The target was a TetR family transcriptional regulator from Variovorax sp. YR216, possibly a single domain of the full protein. Its binding site was a largely helical surface with a neighboring loop, where exposed hydrophobic side chains lay among charged ones.

Target sequence: MSEVARVAGMSVGQIYRYFPSKDAIVLAIVNDIVERRIARMASHPDSPATPERLSSRAVEWDARHREDAILMFEISAEATRNPEIAQMVRQADQRSQLEARRKMMRRFPDLTEAQAAARCEAIAVLIEGTVARRMTQLQAPREEMLALYEKVIAAINGA

Starting binder, a 64-residue miniprotein: MSQEKFNEVQEYYNKRAVKQIKEAREEVEREGIPLTEEEFEEIAASIRFDNLKGYYRTVKELES

Structure prediction before any mutation:
Amino acid sequence: MSEVARVAGMSVGQIYRYFPSKDAIVLAIVNDIVERRIARMASHPDSPATPERLSSRAVEWDARHREDAILMFEISAEATRNPEIAQMVRQADQRSQLEARRKMMRRFPDLTEAQAAARCEAIAVLIEGTVARRMTQLQAPREEMLALYEKVIAAINGA
Amino acid sequence: MSQEKFNEVQEYYNKRAVKQIKEAREEVEREGIPLTEEEFEEIAASIRFDNLKGYYRTVKELES
């Protein structure tokens, strides 16, 4: 066993990842991104996704969240040609949206599941559309974008 | 792509992850950064993910 295993407090086997195919790599990536997203939602189960927090995230993304979103966009493009990847993407979205709906219903206990699902879908469209737009330079003042996103998110959430 | 090339790419990124985790631990110790083992595991997990991403993109390029 190498010095690396001692430095990391881990064996070589704990560090090394072996995959039988590209699809297996894609699955590992998708699961890692979704598990981190779910963990963030679960660690703050009663914390509201306030219009201010969501709009700030939509405009001032940290590097990790931006990279995850771009990578999921790349994988989704492959899904149009690969049914196994398409299934992975659908299952990952179902897991993520289930947790989002649970959080939405906790914050708004009078919502039906259908109402919560519609809100979560609308928020996802806003976030994913923002990812697509950030492949280019933001051409509007940041403050104007923040104010509009806050209004849109508040409207989605019936505030 | 051939199984041999796939295995070669896999080995490259595994070694890269190991090297980068070792370098990160050495830097934390050199700089005296007060991290718990849990906090360091988050850094290591990020390094492993970055290498997984590189692995995916390299395999994708070799298939095109």
């Amino acid at each position: 066993m190498s010095e690396v295993a001692r430095v990391a407090g881990m064996s070589v086997g704990q560090i090394y990842r072996y995959f039988p195919s590209k699809d297996a790599i894609v699955l590992a990536i998708v699961n890692d991104i979704v598990e981190r997203r779910i963990a963030r939602m679960a660690s703050h189960p009663d914390s509201p996704a306030t219009p201010e927090r969501l709009s700030s995230r939509a405009v001032e993304w940290d590097a990790r969240h931006r990279e995850d979103a771009i990578l999921m966009f790349e994988i989704s493009a492959e899904a149009t040609r690969n049914p196994e990847i398409a299934q992975m993407v659908r299952q990952a979205d179902q897991r993520s949206q289930l947790e989002a709906r649970r959080k939405m219903m906790r914050r708004f206990p009078d919502l039906t599941e259908a109402q919560a699902a519609a809100r979560c879908e609308a928020i996802a469209v806003l976030i994913e559309g923002t990812v697509a737009r950030r492949m280019t330079q933001l051409q509007a003042p940041r403050e104007e974008m923040l104010a509009l996103y806050e209004k849109v998110i508040a409207a989605i959430n019936g505030a | 792509m051939s199984q041999e090339k796939f295995n070669e790419v896999q080995e490259y990124y595994n070694k890269r992850a190991v090297k980068q985790i070792k370098e990160a631990r050495e830097e934390v110790e050199r700089e005296g950064i007060p991290l718990t083992e849990e906090e360091f595991e988050e850094i290591a997990a990020s390094i492993r993910f970055d290498n997984l991403k590189g692995y995916y993109r390299t395999v994708k390029e070799l298939e095109s």

All structures and binding changes described here were computational predictions, not experimental observations.

The binder's first helix ran along the target loop from Tyr16 to Ser21. Its second helix covered the target's Ile25, Ile29 and Leu71 and formed salt bridges with Lys22, Glu67 and Glu74. Each round made one replacement in the incumbent, the best design up to that point.

## Round 1: Asn14

The first replacement changed the binder's asparagine 14 to methionine. The asparagine had rested against the target's Tyr16 and hydrogen-bonded to the backbone of Arg17. The methionine form was predicted to perform worse than the incumbent, and was dropped.

Methionine touched the target's Ile15, Tyr16 and Phe19, but the hydrogen bond disappeared, along with some packing elsewhere. Extra hydrophobic contact apparently could not substitute for an amide paired with the loop backbone.

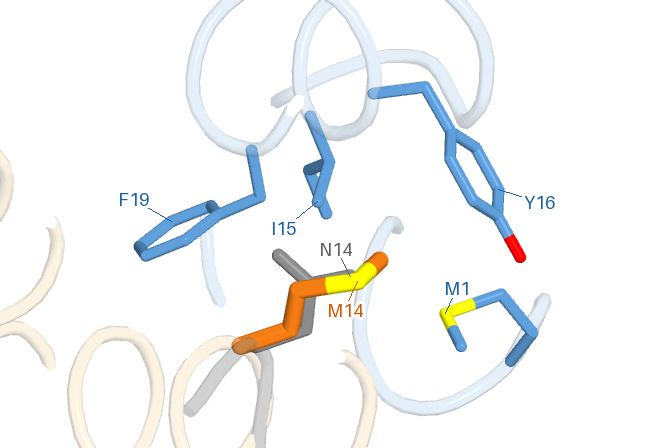
Asparagine 14 (gray, old binder laid onto the new pose) to methionine (orange), with target residues Ile15, Tyr16 and Phe19 in blue. Only one of the repeated predictions is pictured each time, with dashes for its possible hydrogen bonds; the text counts only contacts that most of the models share.

## Round 2: Gln10

The binder's glutamine 10, which lay against the target's Tyr18 and hydrogen-bonded to the Phe19 backbone, was changed to methionine. The computed effect was inconsequential, so the incumbent stayed.

Methionine kept the Tyr18 contact without the hydrogen bond, and the binder's Glu37 gained a salt bridge to the target's Arg6. The lost bond may have been worth little, or its loss may have been offset.

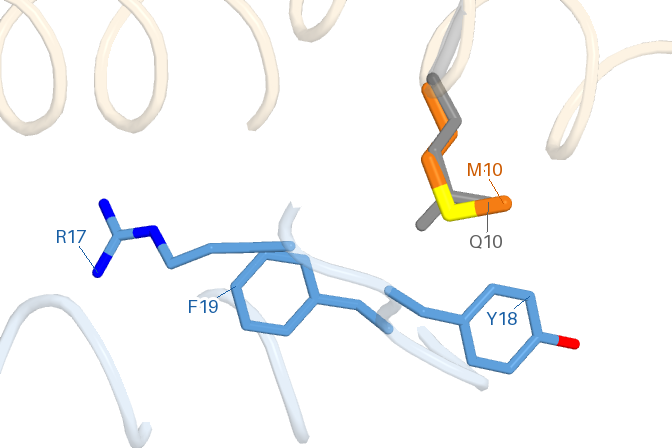
Glutamine 10 to methionine, beside the target's Arg17, Tyr18 and Phe19.

## Round 3: Phe49

Next came phenylalanine 49 to leucine. This ring on the binder's second helix had contacted the target's Ile29, Asp32, Ile33 and Leu71. For modelled binding, the replacement was strongly unfavorable, and it was discarded.

The variant could not be placed reliably on the target. Leucine is hydrophobic but smaller, and probably could not span the patch that the flat ring had covered.

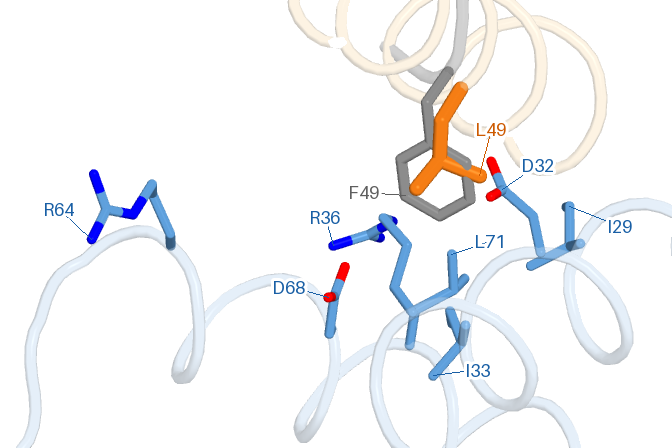
Phenylalanine 49 to leucine, with the target's Ile29, Asp32, Ile33 and Leu71.

## Round 4: Ser46

The binder's serine 46, which only grazed the target's Arg64, was changed to arginine. This form was predicted to bind better and became the incumbent.

The new arginine lay against Arg64, bringing like charges together. Arginines can stack their flat guanidinium groups, and the added contact may have outweighed the repulsion.

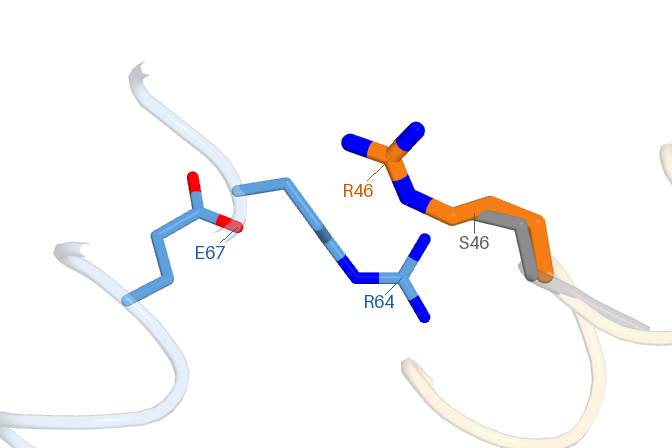
Serine 46 to arginine, near the target's Arg64 and Glu67.

## Round 5: Leu35

This round changed leucine 35 to tyrosine, in a binder loop that had no lasting contact with the target. The variant was computed to be about equal to the incumbent, and was not kept.

Tyrosine made no stable contact either, so its larger ring presumably had nothing to contribute.

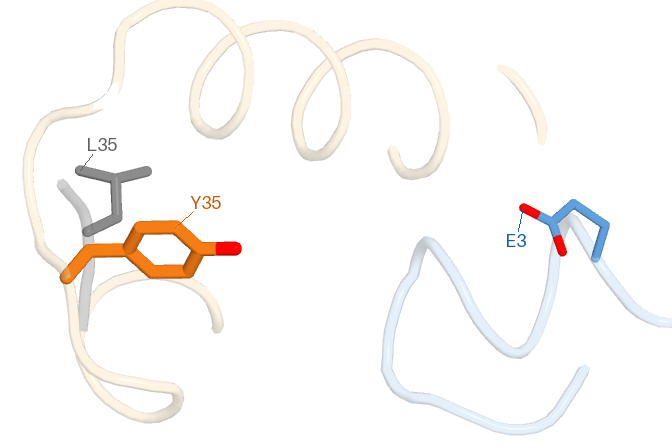
Leucine 35 to tyrosine, with the target's Glu3.

## Round 6: Arg25

The binder's arginine 25, which brushed the target's Val7 and Ala8, was changed to lysine. The replacement had no appreciable predicted effect, leaving the incumbent in place.

Lysine settled against Val7. Both side chains are long and positive, and seemed interchangeable at this edge of the site.

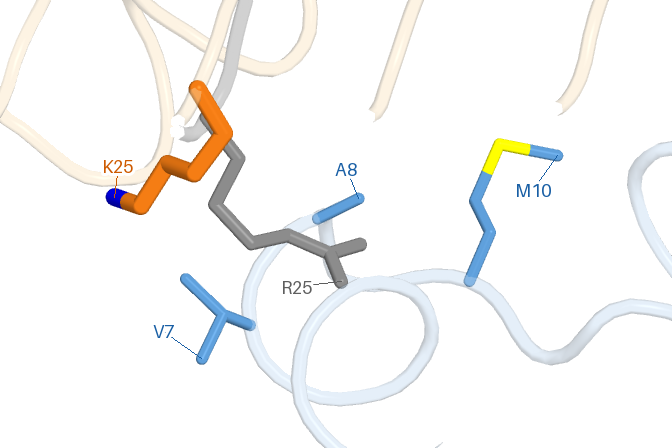
Arginine 25 to lysine, near the target's Val7, Ala8 and Met10.

## Round 7: Gln10

Here the replacement was glutamine 10 to asparagine, shortening the binder side chain that touched the target's Tyr18 and bonded to the Phe19 backbone. The asparagine form was predicted to perform on a par with the incumbent, which was retained.

Like methionine, asparagine kept the Tyr18 contact and lost the hydrogen bond. Together, these rounds suggested that the bond was dispensable.

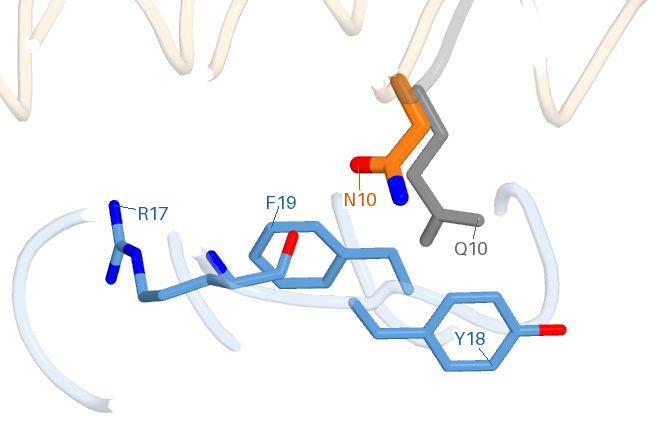
Glutamine 10 to asparagine, beside the target's Arg17, Tyr18 and Phe19.

## Round 8: Arg46

The binder's arginine 46, lying against the target's Arg64, was changed to aspartate. The computed verdict was detrimental, and arginine stayed.

Aspartate formed a salt bridge with the target's Arg36 but no longer touched Arg64. The binder's Phe49 also lost the target's Leu71, and its Tyr56 lost packing against Glu78. Charge pairing seemed to matter less here than a long side chain's contact and the fit of the surrounding helix.

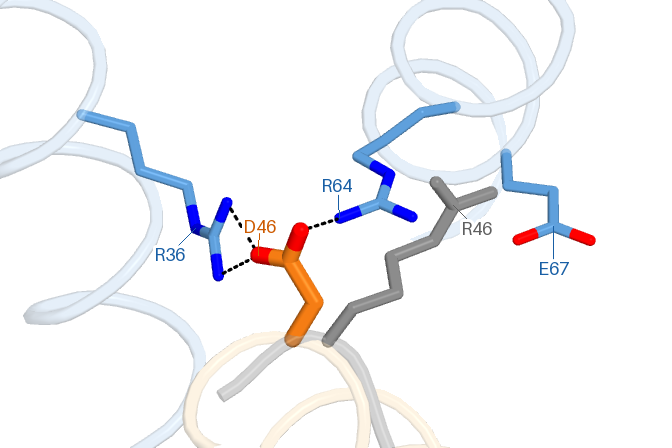
Arginine 46 to aspartate, with the target's Arg36, Arg64 and Glu67.

## Round 9: Leu52

The binder's leucine 52, nestled among the target's Phe19, Ile25, Ala28 and Ile29, was changed to isoleucine. The predicted effect on binding was unfavorable, so leucine was kept.

Isoleucine reached only Phe19 and Ile29, and the binder's Phe49 and Tyr56 each lost some packing. The two isomers are equal in size, but isoleucine branches nearer the backbone, which probably fitted this hollow less well.

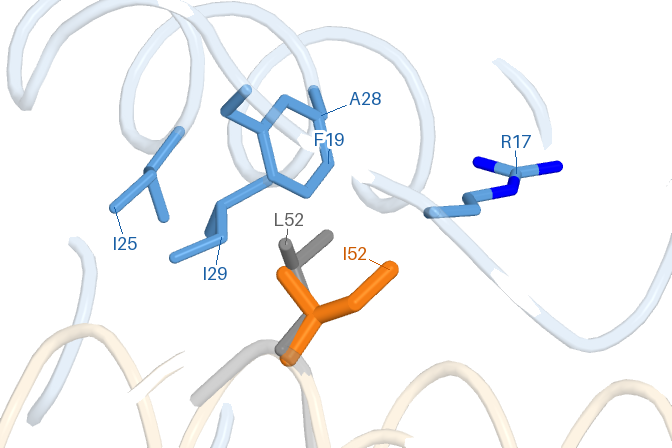
Leucine 52 to isoleucine, among the target's Phe19, Ile25, Ala28 and Ile29.

## Round 10: Val59

The next replacement was valine 59 to tryptophan, where the binder had rested on the target's Lys22. The tryptophan form was modelled as a poorer binder than the incumbent and was set aside.

The indole touched the target's Ser21, Lys22 and Ile25. However, the binder's Phe6 lost Ile25, and its Tyr56 lost Lys22 and Ile75. The bulky ring likely gained its contacts by crowding its neighbors.

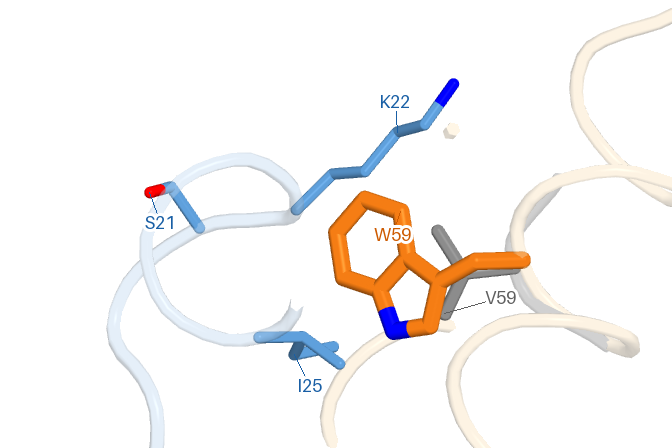
Valine 59 to tryptophan, against the target's Ser21, Lys22 and Ile25.

## Round 11: Phe6

The binder's phenylalanine 6, which covered the target's Phe19, Pro20, Ser21 and Ile25, was changed to aspartate. The prediction was severely detrimental, and the incumbent stood.

No dependable bound arrangement emerged. A short, charged side chain is costly to remove from water and was probably unable to cover this mostly nonpolar surface.

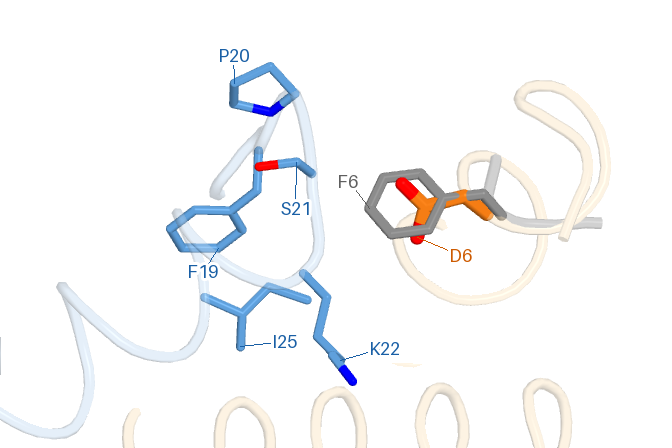
Phenylalanine 6 to aspartate, with the variant laid onto the earlier design's pose beside the target's Phe19, Pro20, Ser21 and Ile25.

## Round 12: Gln10

This round changed the binder's glutamine 10 to tryptophan, at its contact with the target's Tyr18 and the Phe19 backbone. The computed effect was highly unfavorable, so glutamine remained.

Tryptophan contacted the target's Tyr18, Phe19 and Pro20 and hydrogen-bonded to the Tyr18 backbone. But the binder shifted, and its Phe6 lost Pro20, Ser21 and Ile25. Since methionine and asparagine had been tolerated, bulk was the likely problem.

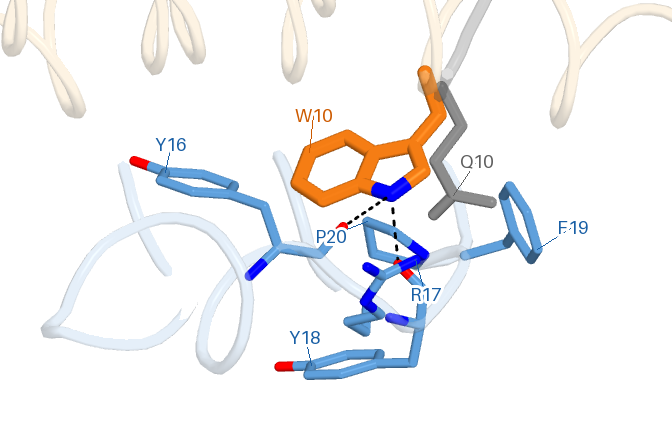
Glutamine 10 to tryptophan, along the target's loop from Tyr16 to Pro20.

## Round 13: Asn14

The binder's asparagine 14, which touched the target's Tyr16 and bonded to the Arg17 backbone, was changed to phenylalanine. This form was expected to bind less well than the incumbent and was not adopted.

The ring met the target's Ile15 and Tyr16 but could not supply the hydrogen bond, and the binder's Val18 lost Tyr16. Both losses had also occurred with methionine, pointing to a preference for a small polar residue.

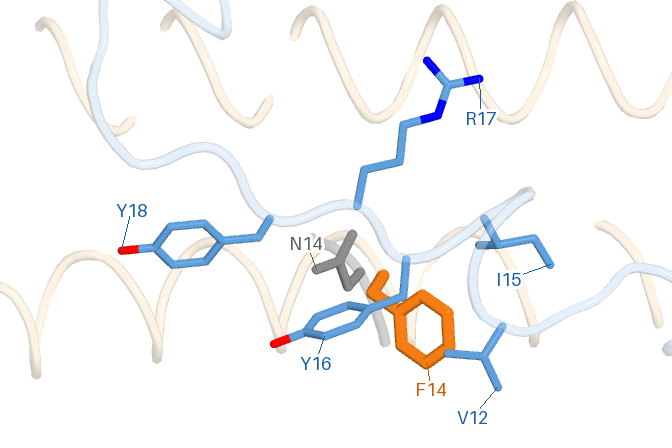
Asparagine 14 to phenylalanine, near the target's Ile15, Tyr16 and Arg17.

## Round 14: Tyr56

Next was tyrosine 56 to leucine. The binder's tyrosine had lain among the target's Lys22, Val26, Ile29, Leu71, Ile75 and Glu78, hydrogen-bonding to the last. Leucine was computed to be very detrimental and was rejected.

It touched Lys22, Ile25, Val26 and Ile29 but missed Leu71, Ile75 and Glu78. The salt bridge from the binder's Arg57 to the target's Glu74 also vanished. Tyrosine's length and hydroxyl apparently let it reach across to a second target helix.

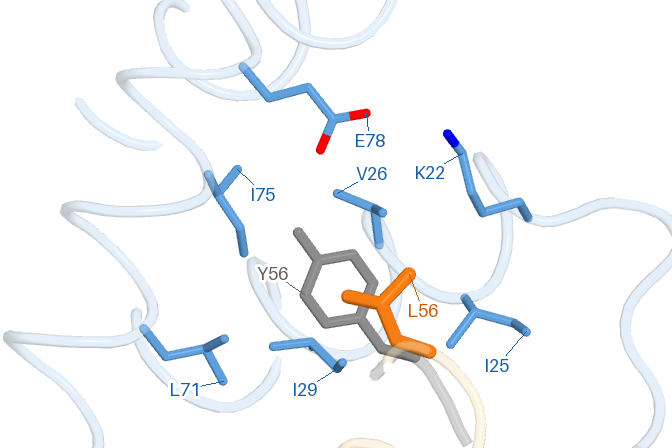
Tyrosine 56 to leucine, with the target's Val26, Ile29, Leu71, Ile75 and Glu78.

## Round 15: Tyr55

The binder's tyrosine 55, which lay against the target's Phe19 and Ile25, was changed to methionine. The predicted effect was strongly favorable, and this variant, still carrying Arg46, became the incumbent.

Methionine touched the same residues. Meanwhile, the binder's Gln10 gained packing on the target's Phe19, and its Glu11 hydrogen-bonded to Tyr18. A slimmer, flexible side chain may have allowed a closer fit. Those gains had also appeared with isoleucine 52, however, so the contacts did not fully explain the improvement.

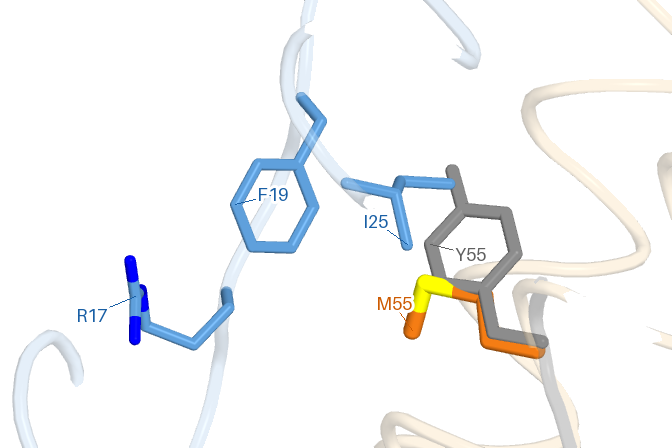
Tyrosine 55 to methionine, with the target's Arg17, Phe19 and Ile25.

## Round 16: Tyr56

The binder's tyrosine 56, which reached from the target's Val26 and Ile29 across to Ile75 and Glu78, was changed to glutamate. This form was predicted to perform far worse than the incumbent, and was dropped.

Its position on the target could not be resolved with confidence. Glutamate probably shared leucine's lack of a ring to fill the groove, while adding negative charge near hydrophobic and acidic residues.

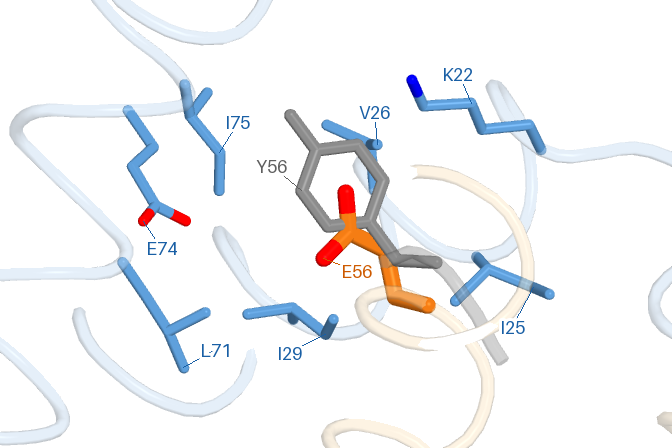
Tyrosine 56 to glutamate, near the target's Val26, Ile29, Leu71, Glu74 and Ile75.

## Round 17: Phe6

The binder's phenylalanine 6, resting on the target's Phe19, Pro20, Ser21 and Ile25, was changed to glutamate. The modelled result was detrimental, so phenylalanine stayed.

Glutamate only skimmed the target's Ser21 and Lys22, and new contacts elsewhere did not compensate. The penalty was milder than with aspartate, but both results suggested that this patch needed hydrophobic cover.

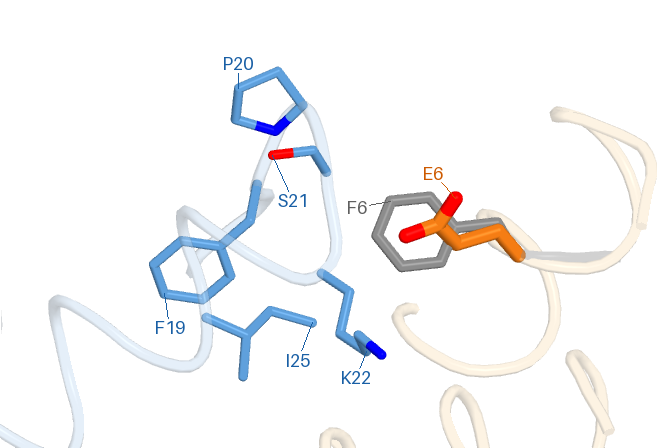
Phenylalanine 6 to glutamate, beside the target's Phe19, Pro20, Ser21, Lys22 and Ile25.

## Round 18: Phe40

The binder's phenylalanine 40, which had no persistent target contact, was changed to aspartate. Predicted binding was essentially unaffected, and the incumbent was retained.

Aspartate did not engage the target either. The same exchange had been very costly at position 6, presumably because that ring sat in the interface.

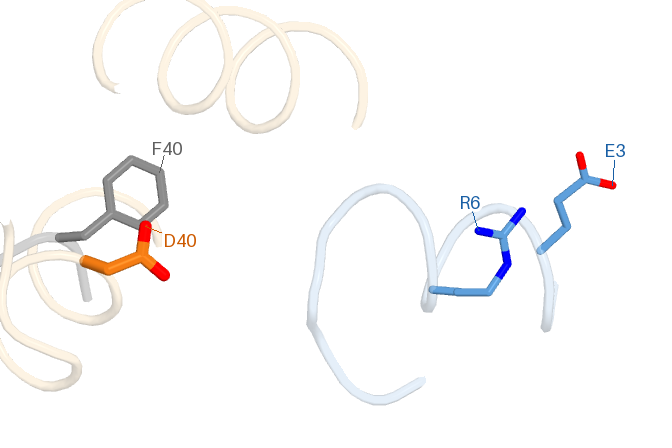
Phenylalanine 40 to aspartate, with the target's Glu3 and Arg6.

## Round 19: Glu41

The binder's glutamate 41, also without a stable target contact, was changed to tyrosine. The tyrosine form was predicted to be roughly level with the incumbent and was not carried forward.

Tyrosine touched the target's Gly9 and Met10 and hydrogen-bonded to Gln14, while the binder's Arg25 and Phe40 gained contacts nearby. The contacts alone did not explain why these additions brought no benefit.

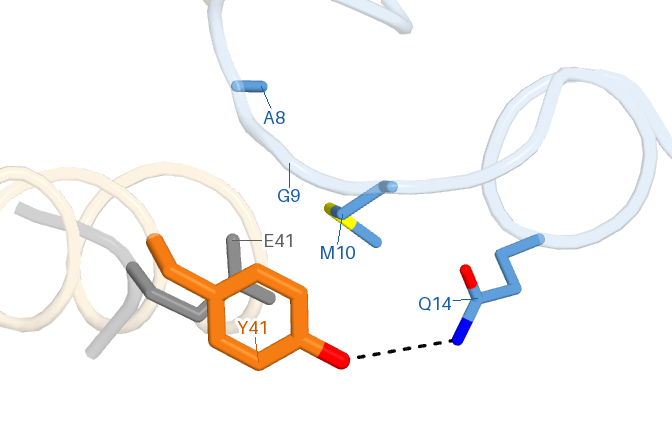
Glutamate 41 to tyrosine, near the target's Ala8, Gly9, Met10 and Gln14.

## The resulting design

The best design combined serine 46 to arginine with tyrosine 55 to methionine. It was predicted to bind far better than the starting binder, with a confidently modelled interface.

Final sequence: MSQEKFNEVQEYYNKRAVKQIKEAREEVEREGIPLTEEEFEEIAARIRFDNLKGMYRTVKELES

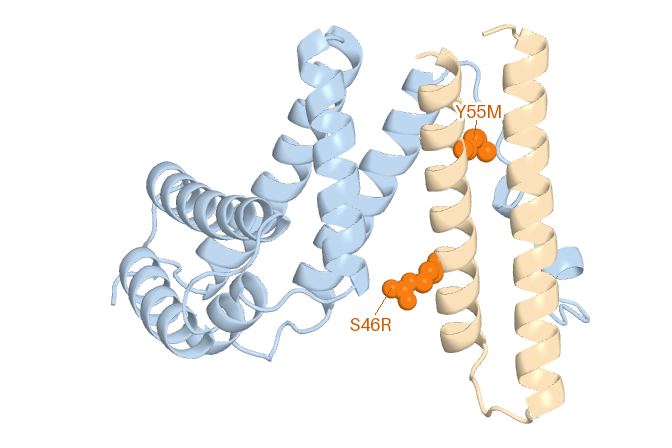
The final complex, with the target in pale blue, the binder in pale orange and the side chains that differ from the start as orange spheres.

The predictions favored a binder anchored by aromatic rings: Phe6 over the target's Phe19 and Pro20, Phe49 across Ile29, Ile33 and Leu71, and Tyr56 spanning the groove to Glu78. Between these anchors, they preferred leucine at binder position 52 and flexible methionine at 55, both against the target's Phe19 and Ile25. Position 14 was best served by asparagine bonded to the target's loop backbone, and position 46 by arginine against Arg64. Salt bridges to the target's Lys22, Glu67 and Glu74 bordered this core, though the binder residues forming them were never replaced.

The predictions argued against acids at binder positions 6, 46 and 56, leucine in place of the rings at 49 and 56, isoleucine at 52, large hydrophobic residues at 14, and tryptophan at 10 or 59. Replacements at 25, 35, 40 and 41 made little difference. Overall, they favored side chains that fitted without disturbing the anchors over those that simply added contacts.